An exposed β-strand offers a binder backbone hydrogen bonds, but water already satisfies those groups, so a partner must also suit the side chains around them. On the hypersensitive response-inducing protein from Magnaporthales, the site combined such a strand with nonpolar and charged neighbours. All structures and binding outcomes here came from computation, and none was measured.

The target sequence was: MKFVAPATLLLSTAAAMAIEPRQAPDNVFVTVTNLQCQPHGTTCFYTFEVRSSPGSAPLVCSARAQAAGTIPSLPNEPCADPNAVFSFERQGAGKPASFDITWTSDWARGVQKVHGSHVFSSADFKTDNLGTQSYVGAKEFTISGLTTTLVIRD

The starting 69-residue minibinder was: DPEEVELVLDYEAFRRKYGGPISEREFRRIIRQIREGLEEAERRKDERLWRRAVRALREFLREMRRRAQ

Here is the predicted structure of the unmutated complex.
């Protein structure tokens, strides 16, 4: 079986193998299935589906935030696999935003962290005539250049 | 003395952090040696071997920081 989504790896690593491979995937593929504020409401929604290959089962990373109109920054939230944590960061009006995701897995007397980031442009968001913001960028994007860090304890 | 040491495994991230004080080949060799030592120490549950490997890692990172100045 192709060992592909970090979520799948993390779930099996704790139980199935004492030492898991330390290789991060070269790329992860993200689908934005929901990124918007509710019209006439006070809730904004975040849903990203993350895959290590196009055919793999997705890791779902979703959350809600209380806000009217503008999609706020979302600090670290667990994905469906709690060893994966994602965030959405805004830099301010008219400036880029980012999606960040980090997987953590056990490794010896410490952890391995794999991190990826994608930057959205301000053009990826539109505000309608009611002041409600939604994502209008590419439905799918690829994160490459994932970085791996070992955190080692004495 | 923090109780944790962070080691970036990707050469490009390492190069950005330290300015490229060693080649990619040297980096990969040294990282492999350190990782193998840590993994062997953990497999054997050998505290002395573990501390030796961590010390080697700390010395390596200290030298990389020195060269980055």

Binder Val5, Leu7 and Leu9 paired through their backbones with target Ile152, Leu150 and Thr148. The binder's second helix lay against target Trp107, and its third reached target Arg109 and Asp154. Each mutant was made from the best design so far, the incumbent, and compared with it. Changes always refer to binder residues.

In Asp1→Val/Val8→Tyr/Asp10→Gln, Asp1 had made no steady contact, Val8 had grazed the target strand, and Asp10 had packed on target Thr147 and hydrogen-bonded to the Thr148 backbone. The changes left the predicted hold on the target far looser. No reliable pose emerged. The longer glutamine may have overshot the backbone bond.

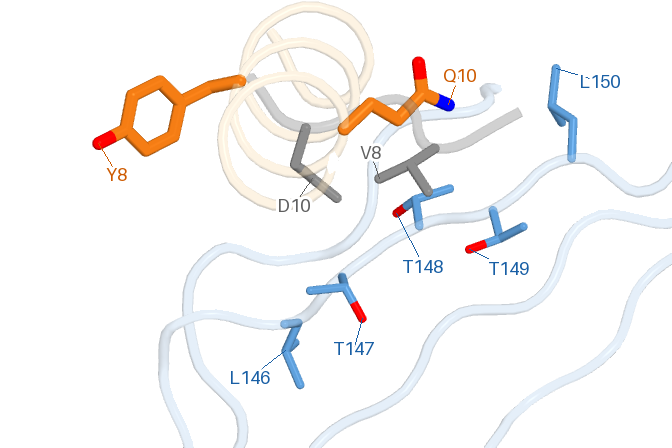
Asp10→Gln and Val8→Tyr overlaid on the earlier pose near target Thr147 to Thr149, with old side chains gray, new ones orange and target residues blue. In every panel, a dashed line is a polar contact in that particular model; only those that persist from model to model count as bonds in the text.

Leu7→Asp/Glu39→Asn/Glu47→Trp replaced a strand residue paired with target Leu150, a hydrogen-bond partner of target Trp107, and a salt bridge to target Arg109. Predicted binding fell sharply, and the complex could not be placed with confidence. Putting charge beside a nonpolar surface and removing an ion pair were both plausible costs.

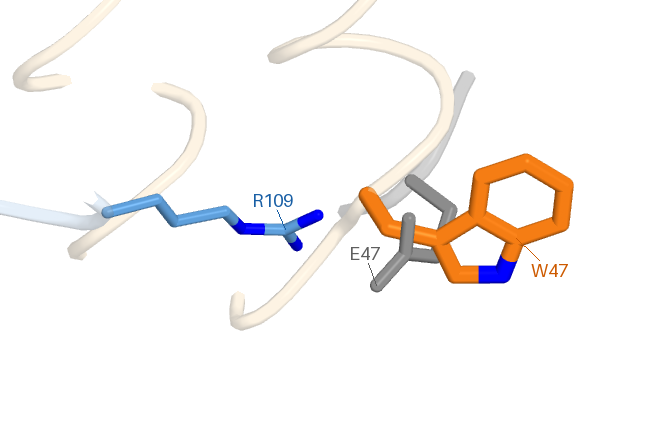
Glu47→Trp overlaid on the earlier pose beside target Arg109.

Glu3→Gly/Glu4→Pro/Arg35→Met/Glu42→Val altered the N-terminal loop and second helix. Glu3 had paired with the backbone of target Asp154. Glu4 had lain on target Val151 and ion-paired with Arg153, Arg35 had packed on target Leu150, and Glu42 had met target Ala108 and Arg109. Next to the incumbent, this mutant was predicted to bind better, and it took over. In a shifted pose, Met35 packed on target Pro21, Trp107 and Leu150, Val42 on target Ile19, and Pro4 on target Val151, while Gly3 lost contact. Binder Ala13 reached target Thr147, and binder Glu39 left target Trp107. Nonpolar burial apparently outweighed the lost polar bonds, though no single change could be credited.

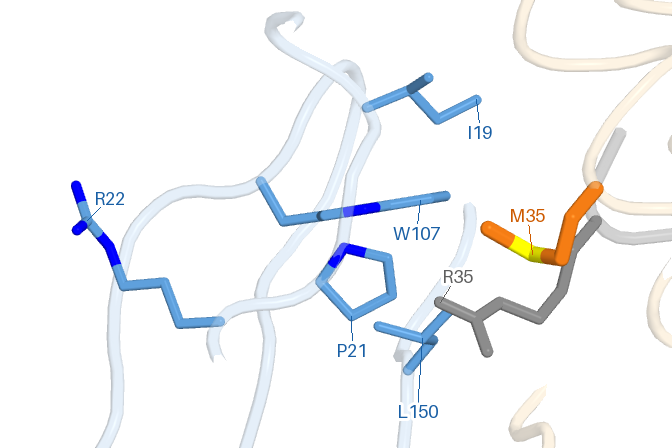
Arg35→Met among target Ile19, Pro21, Trp107 and Leu150.

In Asp1→His/Pro4→Val/Asp10→Gln, Asp1 had sat near the like charge of target Asp154, Pro4 on target Val151, and Asp10 at target Thr147 and Thr148. Predicted recognition of the target was far poorer, with no dependable pose. Any relief of repulsion was insufficient, and the recurrence of Gln10 cast suspicion on it.

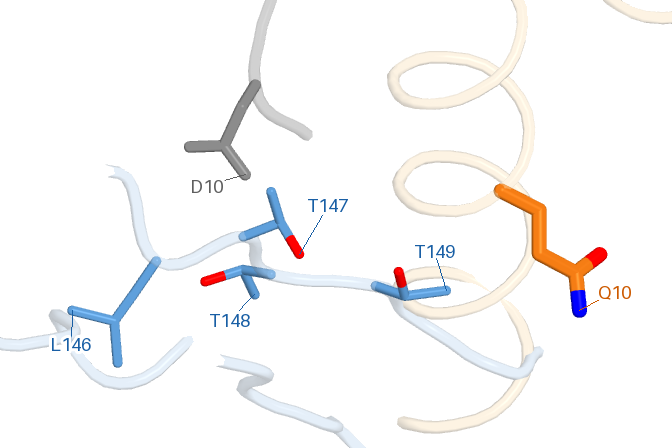
Asp10→Gln overlaid on the earlier pose near target Leu146 to Thr149.

Leu7→Ile/Leu9→Ile/Asp10→Ser/Leu38→Lys changed three residues along the target strand, including Leu9, which had also packed on target Pro21 and Leu150. Leu38 had brushed target Ile19, Trp107 and Ile152. The computed association was strongly disfavored relative to the incumbent, and no credible pose was found. Isoleucine branches nearer the backbone than leucine and may have fitted badly, while lysine brought charge to a greasy patch.

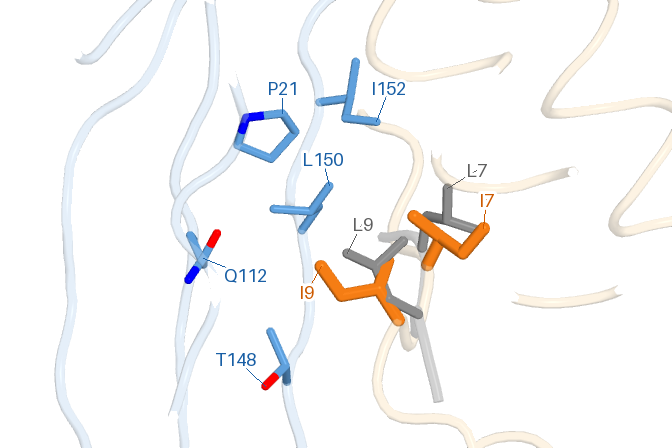
Leu9→Ile and Leu7→Ile near target Pro21, Thr148, Leu150 and Ile152.

Pro4→Leu/Asp10→Lys/Arg43→His replaced the contacts with target Val151, Thr147 and Thr148, along with an arginine that had no steady partner. With these changes, the binder was expected to underperform the incumbent badly. It took a different pose, in which none of the new residues kept steady contact. Lysine cannot accept a hydrogen bond as aspartate does, which may have released that end of the strand.

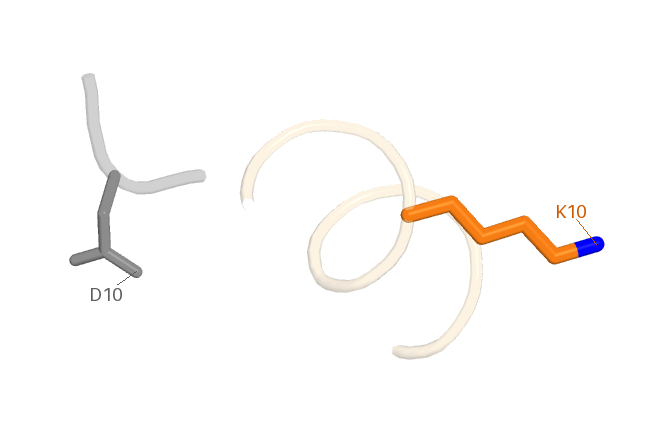
Asp10→Lys, with the old binder overlaid on the new pose and no target residue close enough to draw.

In Leu9→Val/Ala13→Asp/Leu38→Lys/Glu39→Lys, Leu9 had rested on target Pro21, Thr148 and Leu150, Ala13 on target Thr147, and Glu39 on target Ile19, which Leu38 had skimmed. The modelled grip became much weaker, and the pose was unresolved. Valine probably reached less far than leucine, and the new charges may have been costly to bury.

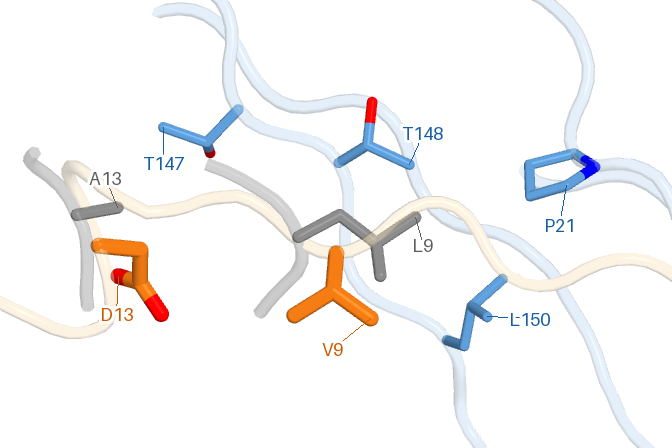
Leu9→Val and Ala13→Asp overlaid on the earlier pose near target Pro21, Thr147, Thr148 and Leu150.

Pro4→Ala/Leu9→Glu/Leu38→Met/Glu47→Gln altered the packing on target Val151, the contact with target Pro21 and Leu150, a marginal helix contact, and the bridge to target Arg109. Predicted binding was greatly reduced, leaving no trustworthy pose. A carboxylate in leucine's nonpolar niche was a likely cause, perhaps compounded by the lost ion pair.

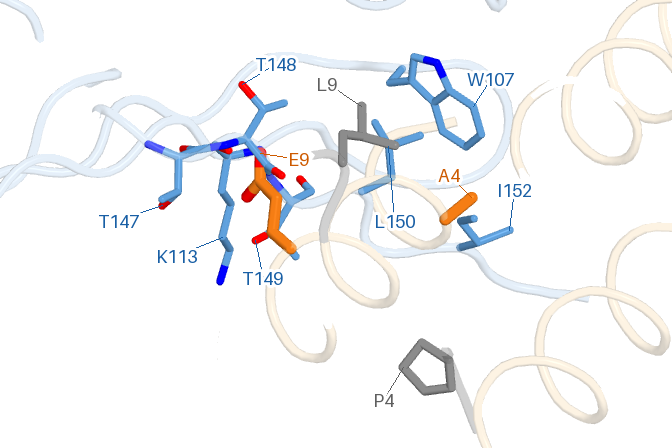
Leu9→Glu and Pro4→Ala overlaid on the earlier pose near target Thr148, Leu150 and Ile152.

In Glu6→Arg/Leu38→Ile/Glu39→Val, Glu6 had grazed the target strand, Leu38 had been marginal, and Glu39 had packed on target Ile19. This mutant was predicted to bind worse than the incumbent. Arg6 packed on target Val151 and Val39 on target Pro21 and Arg22, while Ile38 stayed peripheral. The pose shifted, and binder Pro4, Ala13 and the Asp10 hydrogen bond came away from the target. Gains along the helix seemed to cost contacts at both ends of the strand.

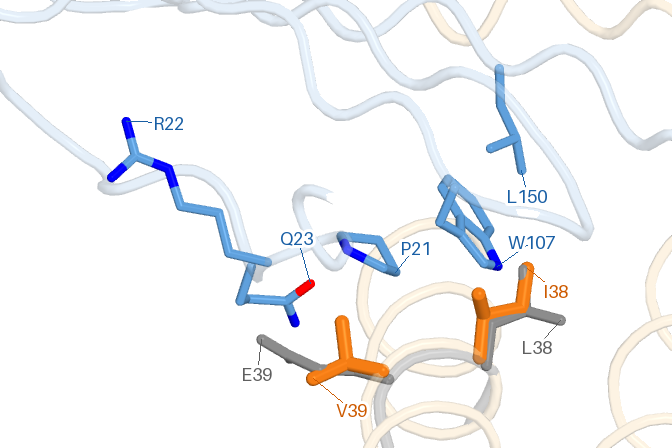
Glu39→Val and Leu38→Ile near target Pro21, Arg22 and Leu150, with the old binder overlaid on the new pose.

Pro4→Ile/Val8→Glu/Leu38→Met/Glu39→His replaced the residues on target Val151 and Ile19 and two that had touched only lightly. Modelled recognition was poorer. Met38 packed on target Trp107 and Ile152, and His39 met target Ala18, Ile19 and Trp107, bonding to the Ile19 backbone. Ile4 and Glu8 made only glancing contact, however, and the shifted pose separated binder Ala13 from target Thr147 and binder Trp50 from target Asp154. Richer local packing apparently did not repay those losses.

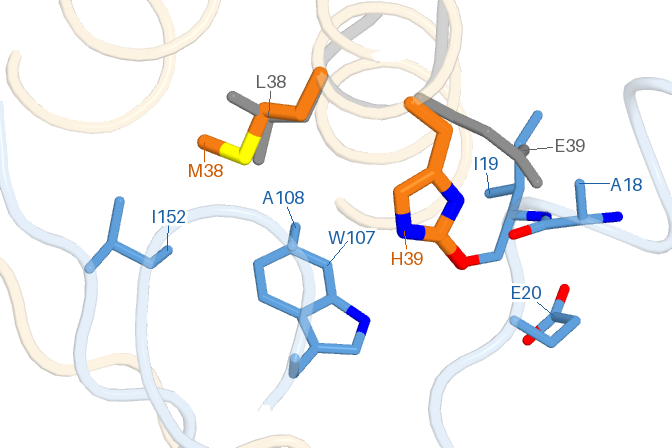
Glu39→His and Leu38→Met near target Ala18, Ile19, Trp107 and Ile152, with the old binder overlaid on the new pose.

In Glu6→Ala/Arg43→Gln/Arg51→Gln, Glu6 had skimmed the target strand, Arg43 had lacked a partner, and Arg51 had just reached target Asp154. The predicted association was heavily disfavored. Gln51 hydrogen-bonded to target Asp154, but the pose moved. Binder Pro4 left target Val151, and binder Trp50 lost target Asp154 and its bond to the Arg153 backbone. Those losses may have mattered, but the slight original contacts did not explain the movement.

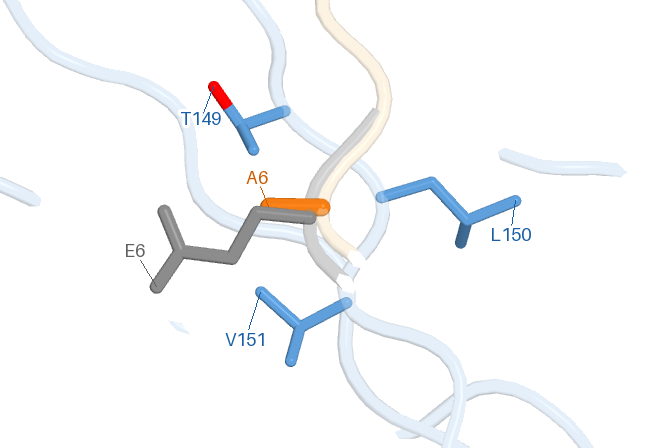
Glu6→Ala beside target Thr149, Leu150 and Val151.

Pro4→Val/Asp10→Phe/Arg16→Lys/Val54→Tyr changed the contacts with target Val151 and the Thr148 backbone, plus light touches on target Thr147 and around Arg153. This binder was expected to fall far short of the incumbent, and it had no convincing pose. Phenylalanine's side chain could not supply the hydrogen bond, and tyrosine may have crowded the third helix.

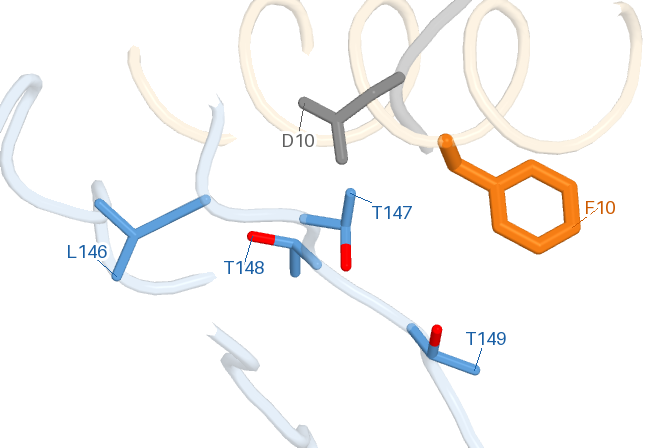
Asp10→Phe overlaid on the earlier pose near target Leu146 to Thr149.

In Glu12→Pro/Arg16→Tyr/Met35→Phe, Glu12 had made no steady contact, Arg16 had grazed target Thr147, and Met35 had packed on target Pro21, Trp107 and Leu150. The predicted hold became tighter, making this mutant the incumbent. Phe35 packed on target Ile19, Pro21 and Leu150, whereas Pro12 and Tyr16 had no steady target contact. A rigid ring on that nonpolar patch was the likeliest explanation, although the other changes could have helped through the first helix.

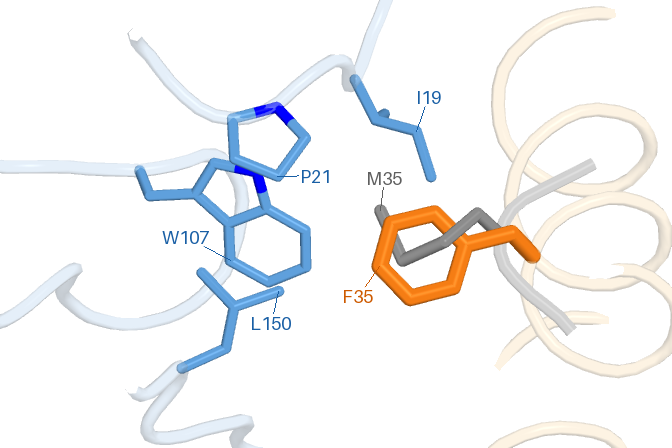
Met35→Phe among target Ile19, Pro21, Trp107 and Leu150.

Glu6→Lys/Leu9→Ser/Ala13→Asn replaced residues that had packed on target Val151, on target Pro21, Thr148 and Leu150, and on target Thr147, respectively. Computed binding dropped steeply, with no reliable pose. Small, polar serine probably left leucine's niche unfilled, consistent with the earlier losses involving that position.

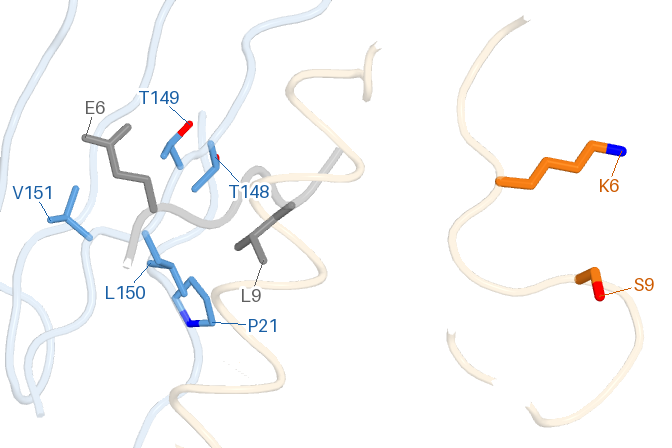
Leu9→Ser and Glu6→Lys overlaid on the earlier pose near target Pro21, Leu150 and Val151.

In Leu7→Phe/Phe35→Leu/Leu57→Gly, Leu7 had paired with target Leu150, Phe35 had covered target Ile19, Pro21 and Leu150, and Leu57 had brushed target Ile152. The mutant was predicted to bind far worse than the incumbent. Phe7 kept the pairing and added packing on target Ile152, but Leu35 retained only target Pro21. Binder Leu38 moved from target Ile19 to Trp107 and Ile152. Reduced coverage of the patch may have been responsible, and Gly57, now out of contact, may have weakened its helix.

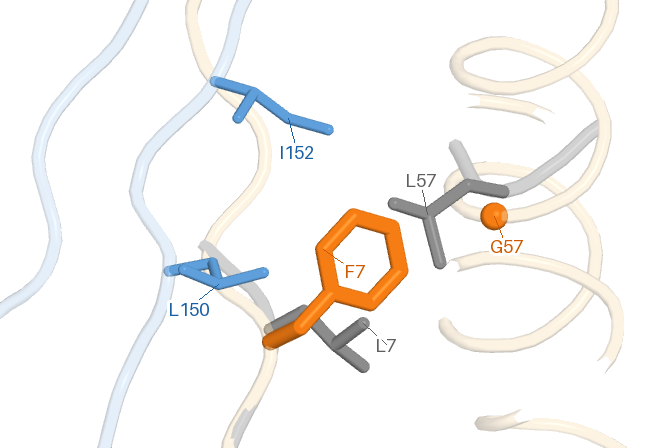
Leu7→Phe and Leu57→Gly near target Leu150 and Ile152.

Phe35→Met/Glu36→Arg/Glu47→Pro/Arg65→Glu replaced the ring on the nonpolar patch, the bridge to target Arg109, and two residues without steady contacts. Predicted recognition was much poorer. In a shifted pose, Met35 no longer held the target, and Glu65 took over the bridge to target Arg109. Since methionine had packed well earlier, Pro47 and the relocated charge were more plausible causes.

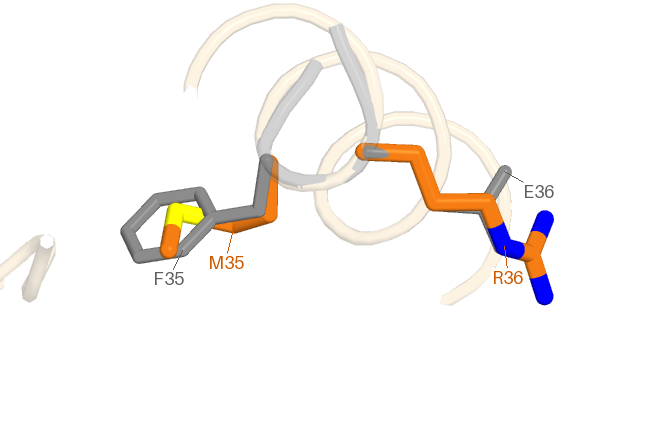
Phe35→Met and Glu36→Arg, with the old binder overlaid on the new pose and no target residue close enough to draw.

In Asp1→Ser/Asp10→Asn/Arg28→Glu, only Asp10 had made steady contact, at target Thr147 and Thr148. The computed association was about on par with the incumbent, which was retained. Asn10 preserved both the packing and the backbone hydrogen bond, while Ser1 just grazed target Asp154. Position 10 therefore seemed to need aspartate's shape and an accepting oxygen more than its charge.

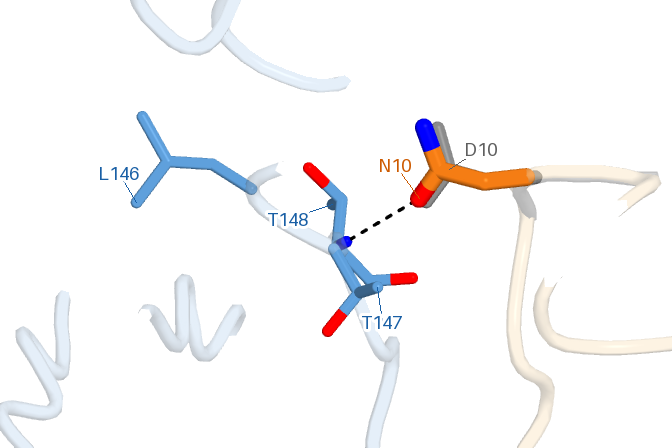
Asp10→Asn beside target Leu146, Thr147 and Thr148.

Leu38→Ala/Glu47→Gln/Val54→Ile/Leu57→Ala altered residues that had met target Ile19, Arg109, Asp154 and, lightly, Ile152, in that order. With these changes the binder was expected to trail the incumbent by a wide margin. Ala38 scarcely reached target Ile19, Gln47 only hydrogen-bonded to target Arg109, and Ile54 packed on target Ile152. Binder Arg58 also lost its bridge to target Asp154. Thinner packing and the lost ion pairs probably acted together.

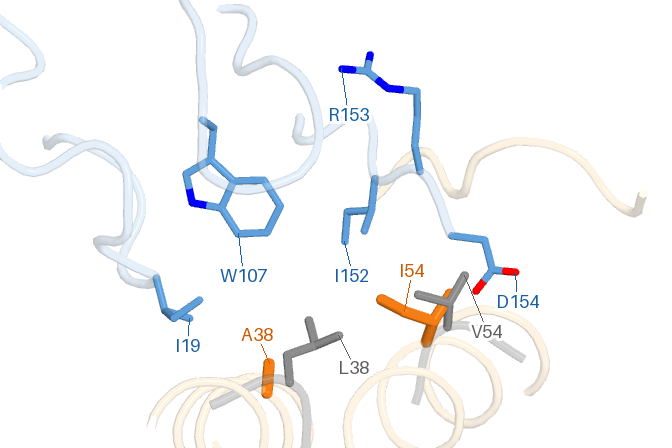
Val54→Ile and Leu38→Ala near target Ile19, Trp107, Ile152 and Asp154.

In Pro4→Met/Asp10→Glu/Phe35→Gln/Arg58→Gly, the old residues had engaged target Val151, the Thr148 backbone, the patch around Pro21, and Asp154, respectively. The predicted hold was far looser, and no firm pose emerged. Glutamate kept the charge but may have been too long, glutamine put a polar group on the patch, and glycine could form no salt bridge.

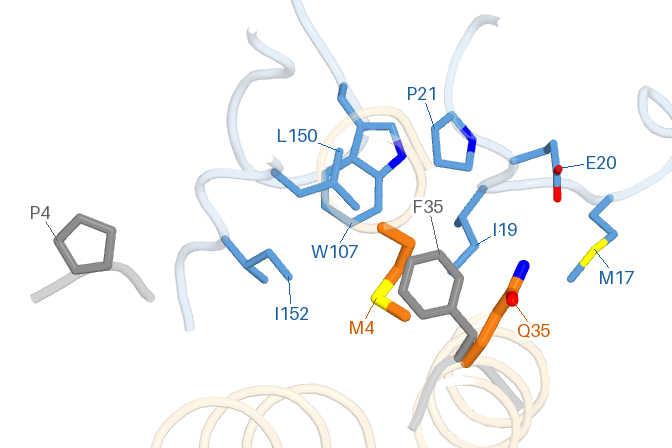
Phe35→Gln and Pro4→Met overlaid on the earlier pose near target Ile19, Pro21, Leu150 and Ile152.

The best design overall carried Glu3→Gly/Glu4→Pro/Glu12→Pro/Arg16→Tyr/Arg35→Phe/Glu42→Val. It was predicted to bind far better than the start, with a confidently modelled interface.

Its sequence was: DPGPVELVLDYPAFRYKYGGPISEREFRRIIRQIFEGLEEAVRRKDERLWRRAVRALREFLREMRRRAQ

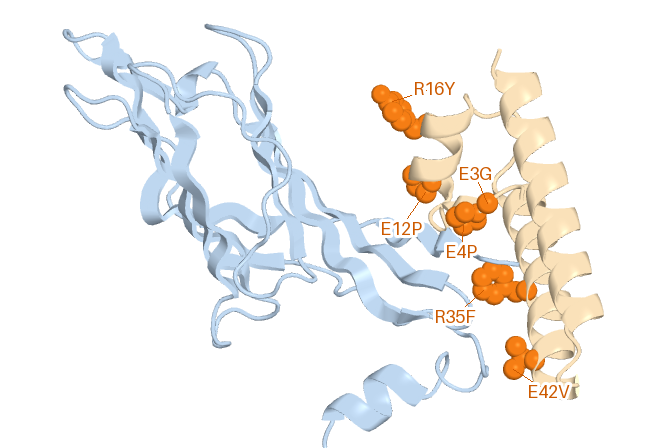
The final complex, with the target pale blue, the binder pale orange and side chains that differ from the start as orange spheres.

The predictions favored a binder whose residues 5, 7 and 9 paired with the target strand, with leucine at 7 and 9 and proline at 4 against target Val151. Position 10 suited a short hydrogen-bond acceptor, aspartate or asparagine, next to a small Ala13 on target Thr147. The patch formed by target Ile19, Pro21 and Leu150 favored a large nonpolar residue at binder position 35, with phenylalanine in the best design, supported by Leu38 and Val42. On the third helix, binder Glu47 and Arg58 complemented target Arg109 and Asp154, while binder Trp50 packed on target Trp107 and bonded to the Arg153 backbone.

The predictions disfavored mutants with smaller, β-branched or polar residues at binder position 9, longer side chains at 10, charge at 7 or 38, or no acid at 47. Extra helix contacts did not pay when the ends of the strand came loose. Because every mutant combined several changes, these preferences remained inferences rather than isolated effects.